# Reading the interface of a minibinder for a flavodoxin-like protein

The target is a flavodoxin-like fold domain-containing protein from Pseudomonadota.

Target sequence: MTKTLVLLFHPNLAASTTNAAFAKSAIAVEGVSVVDMQARYPDGVIDMFTDAEVDAQMLLDADRIVLQFPLQWYATPALLKAWQDAVLTRMYYINAATEGDLLFGTPIMVAVTAGNIPNAYTPEGQNYYDIDALLTPLKATAYRCGLPWHAPHVVYNAGKLDPSSLSAAADGYADALRAFIAATESSSTSEAA

Starting binder, the initial baseline: METPEQRERFKRKYARFERLLASLLAGNGSDGDKEAARQMQERLLEIAAEFGFPELREIADAR

The predicted pose of the binder on its target:
């Protein structure tokens, strides 16, 4: 069974019913593990030479990676940026031959929650830019690191969903994870057919 | 050091790039996304060769 690693970056998971529900729904998908990155780094400090070694190995053991986070000020939470700076710098600039080159080709998807309605993220809305545009820095990072970029999963109105809508959104996230797994299944063939 | 397990990981990654490119072509992925996938696929073949598995390119070209 292939391994799907969800790295959850939420600065206050206990206060986020939406991200907590999604983490729970993700864990229910076969082969999915969810790691609470804020719990791993409660002070937001990641040592490139000690902490990052463990995280690098965790990435290398995964068959695909999901970054799950709330959009904050049109970008990632601060810890996700700090994690990129420590772990990806180590893997791709310090230890390329033994880490970055071995991570190359591992598919990546982002699962992002946005606090506003879909129309807010259009030229007619208060935020103007769509979510794909706001994710461009992450897409560029995936390209530079050789991580195939799969269509982001976006949940709007985060924190404003009633219980039935939240349940449907969590089911939709599980379905998105299953679709990502299916699209990146390594055993389907060598394309001999 | 190249191992049978690492060879299989490279083969799986190459197959995943093939599926990604097929999906982008079928789903009207942008030209930039298609080109990026082709470039990463070629880079994977180069990395495999440097790692000690140059035969991946031959396997890929035979398909």
């Amino acid at each position: 069974m292939t391994k799907t690693l969800v790295l959850l970056f939420h600065p206050n998971l206990a206060a986020s019913t939406t991200n907590a529900a999604f983490a729970k729904s993700a864990i229910a998908v076969e082969g999915v593990s969810v790691v609470d990155m804020q719990a791993r780094y409660p002070d937001g400090v990641i040592d490139m030479f000690t902490d990052a070694e463990v995280d690098a190995q965790m990435l290398l053991d995964a068959d695909r990676i999901v970054l799950q986070f709330p959009l904050q000020w049109y970008a990632t939470p601060a810890l996700l940026k700090a994690w990129q700076d420590a772990v990806l710098t180590r893997m791709y600039y310090i230890n390329a031959a033994t880490e970055g080159d071995l991570l190359f080709g591992t598919p990546i998807m982002v699962a992002v929650t946005a606090g506003n309605i879909p129309n807010a993220y259009t030229p007619e809305g208060q935020n103007y830019y769509d979510i794909d545009a706001l994710l461009t820095p992450l897409k560029a990072t995936a390209y530079r690191c050789g991580l195939p970029w799969h269509a982001p999963h976006v949940v709007y109105n985060a924190g404003k969903l009633d219980p039935s809508s939240l349940s449907a959104a969590a089911d939709g996230y599980a379905d998105a994870l299953r679709a990502f797994i299916a699209a990146t299944e390594s055993s389907s063939t060598s394309e001999a057919a | 050091m190249e191992t049978p397990e690492q060879r299989e990981r490279f083969k799986r990654k190459y197959a995943r790039f093939e599926r990604l490119l097929a999906s982008l072509l079928a789903g009207n992925g942008s030209d930039g996304d298609k080109e990026a996938a082709r470039q990463m696929q070629e880079r994977l073949l180069e990395i495999a060769a440097e790692f000690g598995f140059p035969e991946l390119r031959e396997i890929a070209d035979a398909r």

All structures and binding effects described here are computed predictions, and none has been measured.

## Along the two binder helices

Problem. How does R16H, in the binder's first helix, compare with the baseline?

Solution. It ranks worse. Binder Arg16 forms a salt bridge with target Asp63, hydrogen-bonds to the backbones of Asp63 and Thr184, and rests against Pro107 and Thr184. Histidine is shorter and mostly uncharged, so it probably cannot keep this network, though the mutant has no reliable modelled placement to confirm that.

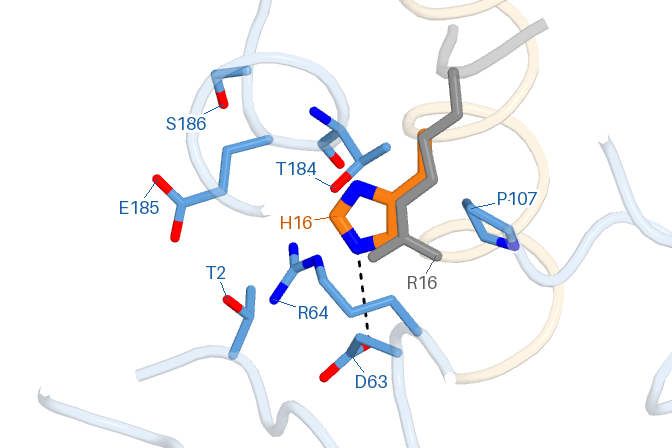
R16H near target Asp63, Arg64, Pro107 and Thr184, with the old side chain gray, the new one orange and target residues blue. Throughout, dashed lines are the polar contacts of just the one model drawn; some don't hold up in repeat predictions, and the text doesn't count them.

Problem. What does R43M do in the second helix?

Solution. Predicted binding is weaker. Binder Arg43 lies against target Phe104, and with methionine the binder's position becomes uncertain. The aromatic ring may favor arginine's flat, positive end group over a purely nonpolar chain.

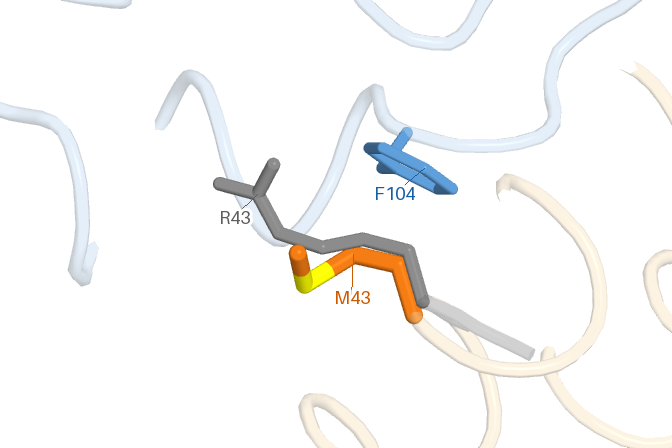
R43M beside target Phe104.

Problem. G29A+M40L changes a binder loop and the second helix together. What follows?

Solution. The mutant comes out far behind in the prediction. Binder Gly29 has no consistent target partner, whereas Met40 touches target Phe104 and Gly146. Branched leucine might fit poorly there, or alanine might strain the loop. With no dependable model of the complex and neither mutation tried alone, the causes cannot be separated.

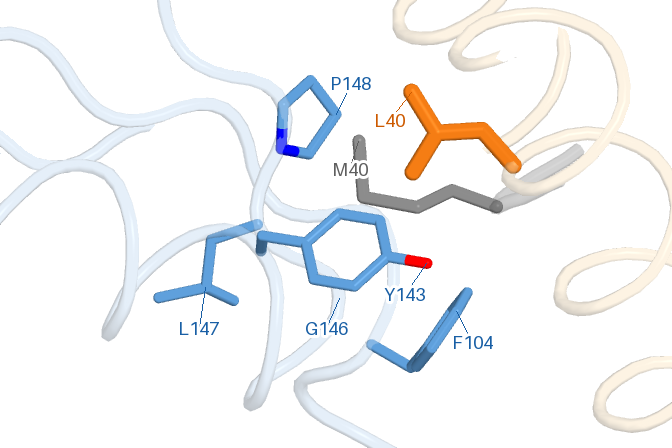
M40L, with the mutant overlaid on the baseline's pose, near target Phe104, Tyr143, Gly146 and Pro148.

Problem. How does L20Y, an aromatic substitution in the first helix, fare?

Solution. It ranks about the same, so the baseline keeps leucine. Binder Leu20 sits against target Pro148. Tyrosine preserves that contact, reaches Trp149 and His150, and hydrogen-bonds to the Trp149 backbone, while binder Asp33 gains a hydrogen bond to target Tyr143. However, binder Arg9 and Arg16 each lose a bond to the target backbone, and Lys13 leaves target Gly105. The gains and losses plausibly cancel.

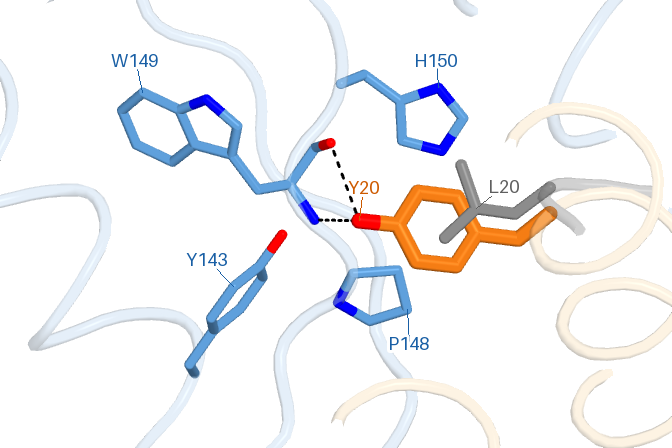
L20Y with target Tyr143, Pro148, Trp149 and His150.

Problem. What happens when R19W+Q39F puts an aromatic ring on each helix?

Solution. The modelled interaction gets weaker. Binder Arg19 hydrogen-bonds to the backbones of target Ala182 and Ala183, and binder Gln39 to target Tyr143. Phenylalanine cannot replace such a bond, and tryptophan offers a very different donor geometry. Lost polar contacts are a likely cause, but the mutant's placement is unclear and either mutation could be responsible.

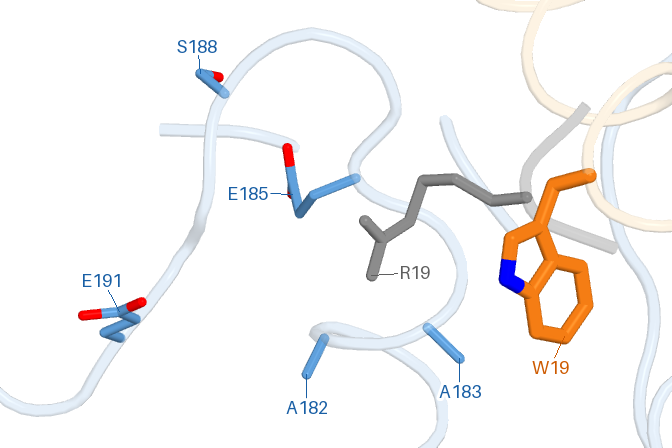
R19W near target Ala182, Ala183 and Glu185.

Problem. What is the effect of L20D, which adds a negative charge to the first helix?

Solution. Predicted binding is much weaker, and no trustworthy bound arrangement emerges. Aspartate puts a charge where binder Leu20 covers target Pro148. Since tyrosine is tolerated, this position appears to need nonpolar surface more than one exact shape.

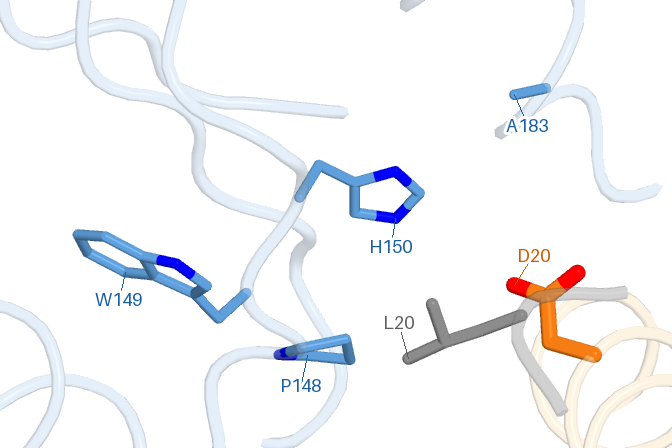
L20D with target Pro148, Trp149, His150 and Ala183.

## The face of the second helix

Problem. Where does F51H, toward the end of the second helix, rank?

Solution. It comes out ahead in the prediction and becomes the baseline. Binder Phe51 leans on target Leu102; histidine instead meets Ala97 and Asp101 and hydrogen-bonds to Asp101. Binder Met40 also gains contact with target Leu147 and Pro148. A ring that can donate a hydrogen bond seems better matched to the neighboring carboxylate.

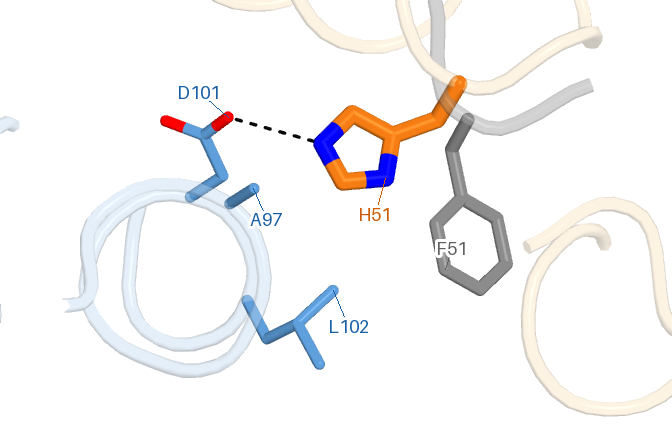
F51H beside target Ala97, Asp101 and Leu102.

Problem. With His51 in place, what does enlarging a second-helix side chain through A36F do?

Solution. The mutant is expected to be a weaker binder. Both alanine and phenylalanine touch target Tyr143, but with the larger residue, binder Leu20 and Met40 lose contact with target Pro148. The ring may act as a wedge that holds nearby surfaces apart.

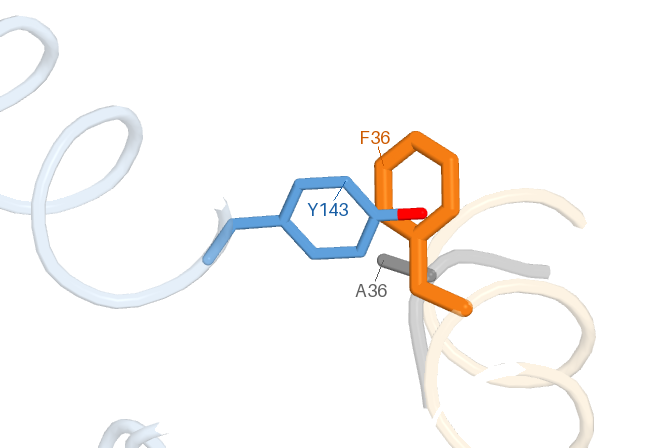
A36F beside target Tyr143.

Problem. How does M40Y, in the middle of this helix, compare?

Solution. It ranks far worse. In the baseline, binder Met40 nestles among target Tyr143, Gly146, Leu147 and Pro148. The tyrosine mutant cannot be placed with confidence. A rigid ring is probably too bulky for a space that flexible methionine can follow, and burying the hydroxyl could also be costly.

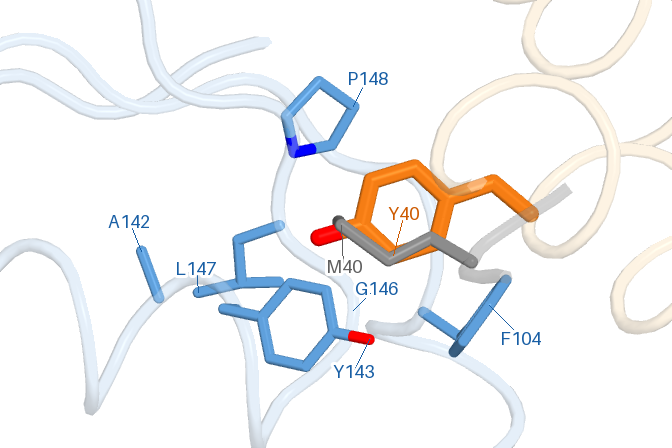
M40Y among target Phe104, Tyr143, Gly146, Leu147 and Pro148.

Problem. What about M40Y+L44M, which also changes the residue one turn along?

Solution. Predicted binding is again much weaker than the baseline's, and the bound geometry is unresolved. Binder Leu44 normally contacts target Phe104. A more flexible methionine there does not compensate for tyrosine at position 40, and its own effect remains unknown.

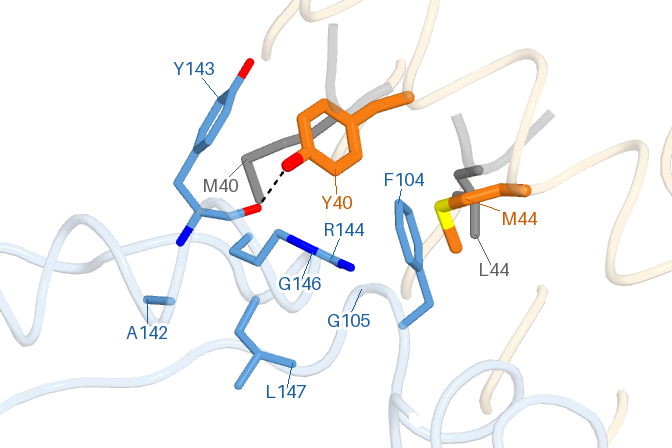
M40Y+L44M near target Phe104, Gly105, Tyr143 and Gly146.

Problem. D33A+A36D moves a negative charge along the second helix. What results?

Solution. The mutant comes out behind in the prediction. Binder Asp33's salt bridge to target Lys139 disappears, as does Ala36's contact with target Tyr143, and neither replacement finds a steady partner. Contacts shift farther away too: binder Arg16 releases target Asp63, while binder Glu5 pairs with target Lys3 and binder Arg9 gains bonds to the target backbone. These additions apparently fail to cover the losses, which cannot be assigned to one mutation.

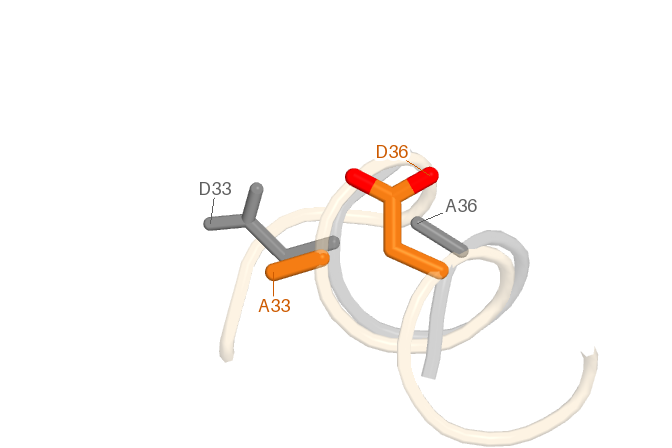
D33A+A36D, with the baseline overlaid on the mutant's pose and no target residue near enough to draw.

Problem. How does M40F, a ring without tyrosine's hydroxyl, perform?

Solution. The modelled interaction gets much weaker, with no convincing fit to replace Met40's contacts around target Gly146 and Pro148. The hydroxyl alone is therefore unlikely to explain M40Y. A need for a slim, unbranched chain fits both rings, and also the leucine double mutant.

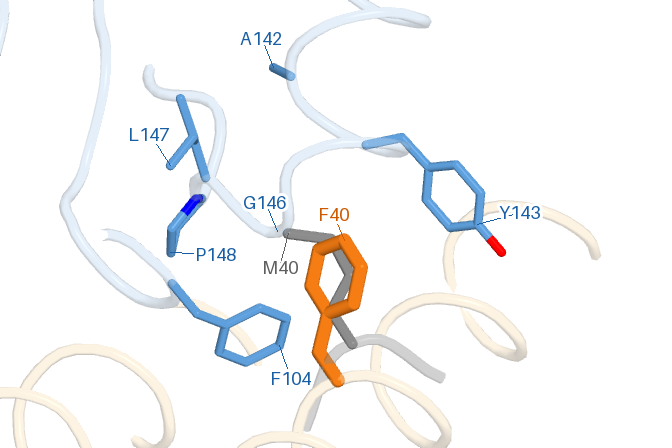
M40F among target Phe104, Tyr143, Gly146, Leu147 and Pro148.

## The polar edges and the first helix

Problem. What does R16N, a small neutral amide in the first helix, do?

Solution. Predicted binding is much stronger, and the baseline now carries F51H+R16N. Asn16 keeps the hydrogen bond to the target's Thr184 backbone and settles against that residue. Binder Arg12 takes over the salt bridge to target Asp63, and position 16 no longer holds a positive charge near target Arg64. Histidine also removes most of that charge yet ranks worse, so asparagine's compact shape and bonding geometry probably matter too.

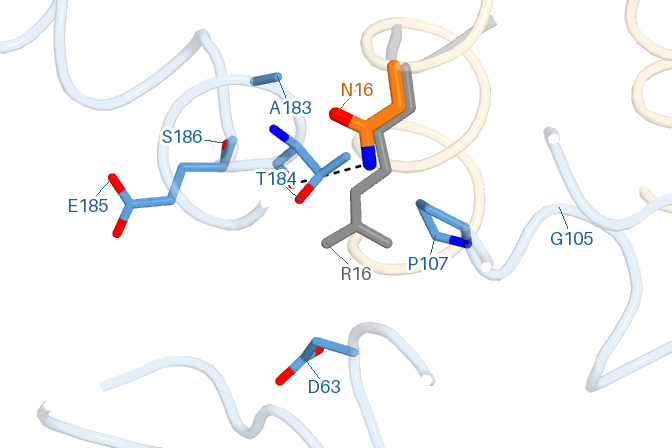
R16N near target Asp63, Pro107, Thr184 and Ser186.

Problem. How does D33Y, early in the second helix, compare with this baseline?

Solution. It falls far behind in the prediction. Tyrosine gives up the salt bridge to target Lys139 and makes no lasting contact, while binder Gln39 loses its hydrogen bond to target Tyr143. New contacts from binder Arg12 and Lys13 do not make up the difference. Both mutants lacking Asp33 rank worse, suggesting that its charge anchors this end of the helix.

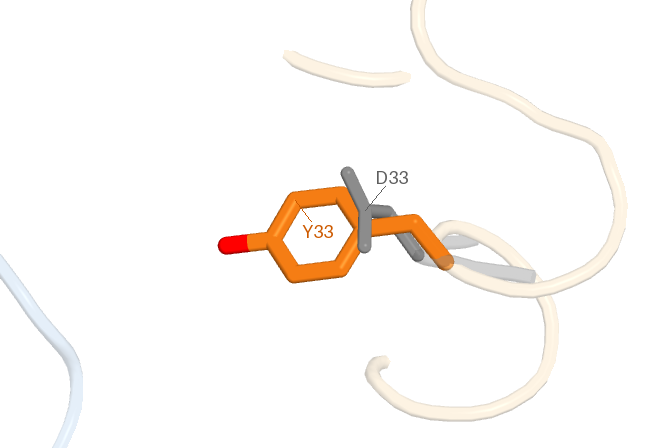
D33Y, with the baseline overlaid on the mutant's pose and no target residue within drawing range.

Problem. What comes of E2L+F17L, in the binder's N-terminal loop and first helix?

Solution. The mutant is expected to be a stronger binder, and both mutations are kept. Glu2 has no regular target contact, and Leu2 only grazes target Leu102. Leu17 retains Phe17's contact with target Pro148 but not Gly105, while binder Phe10 now rests on target Leu102. Extra nonpolar contact around Leu102 may help, but the contacts offer no clear explanation, and neither mutation can take the credit alone.

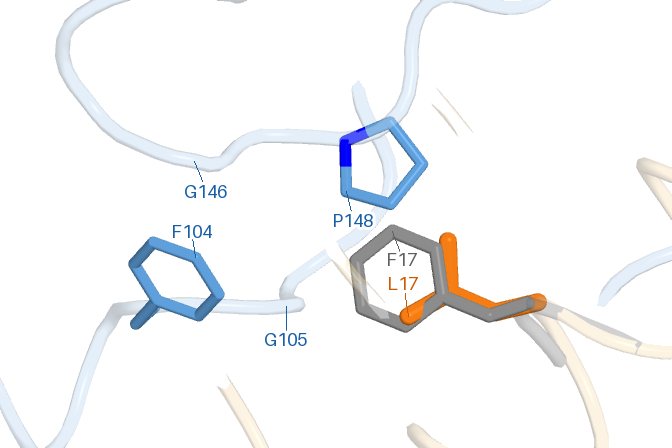
F17L near target Phe104, Gly105, Gly146 and Pro148.

## The whole interface

The best design carries E2L+R16N+F17L+F51H and ranks far better than the start.

Its sequence: MLTPEQRERFKRKYANLERLLASLLAGNGSDGDKEAARQMQERLLEIAAEHGFPELREIADAR

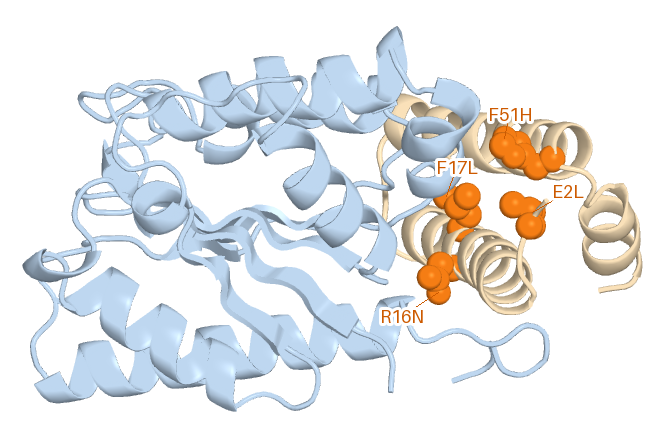
The final complex, with the target pale blue, the binder pale orange and side chains that differ from the start as orange spheres.

The predictions favor a closely fitted nonpolar center over target Phe104, Tyr143 and Pro148. On the binder, that means flexible methionine at 40, small alanine at 36, and leucine or tyrosine at 20. Binder Leu17 adds contact with Pro148, while Lys13, Arg43, Leu44 and Ile47 gather around Phe104.

Around this center, they favor well-matched polar groups: binder Asn16 for the target's Thr184 backbone, His51 for target Asp101, and Asp33 for target Lys139. Binder Arg9 and Arg12 pair with target Asp63, while binder Arg19 and Gln39, tested only together, supply further hydrogen bonds.

They disfavor aromatic rings at binder positions 36 and 40, aspartate at 20, histidine at 16, methionine at 43, and loss of the negative charge at 33. A new contact is best judged alongside whatever it displaces elsewhere in the modelled interface.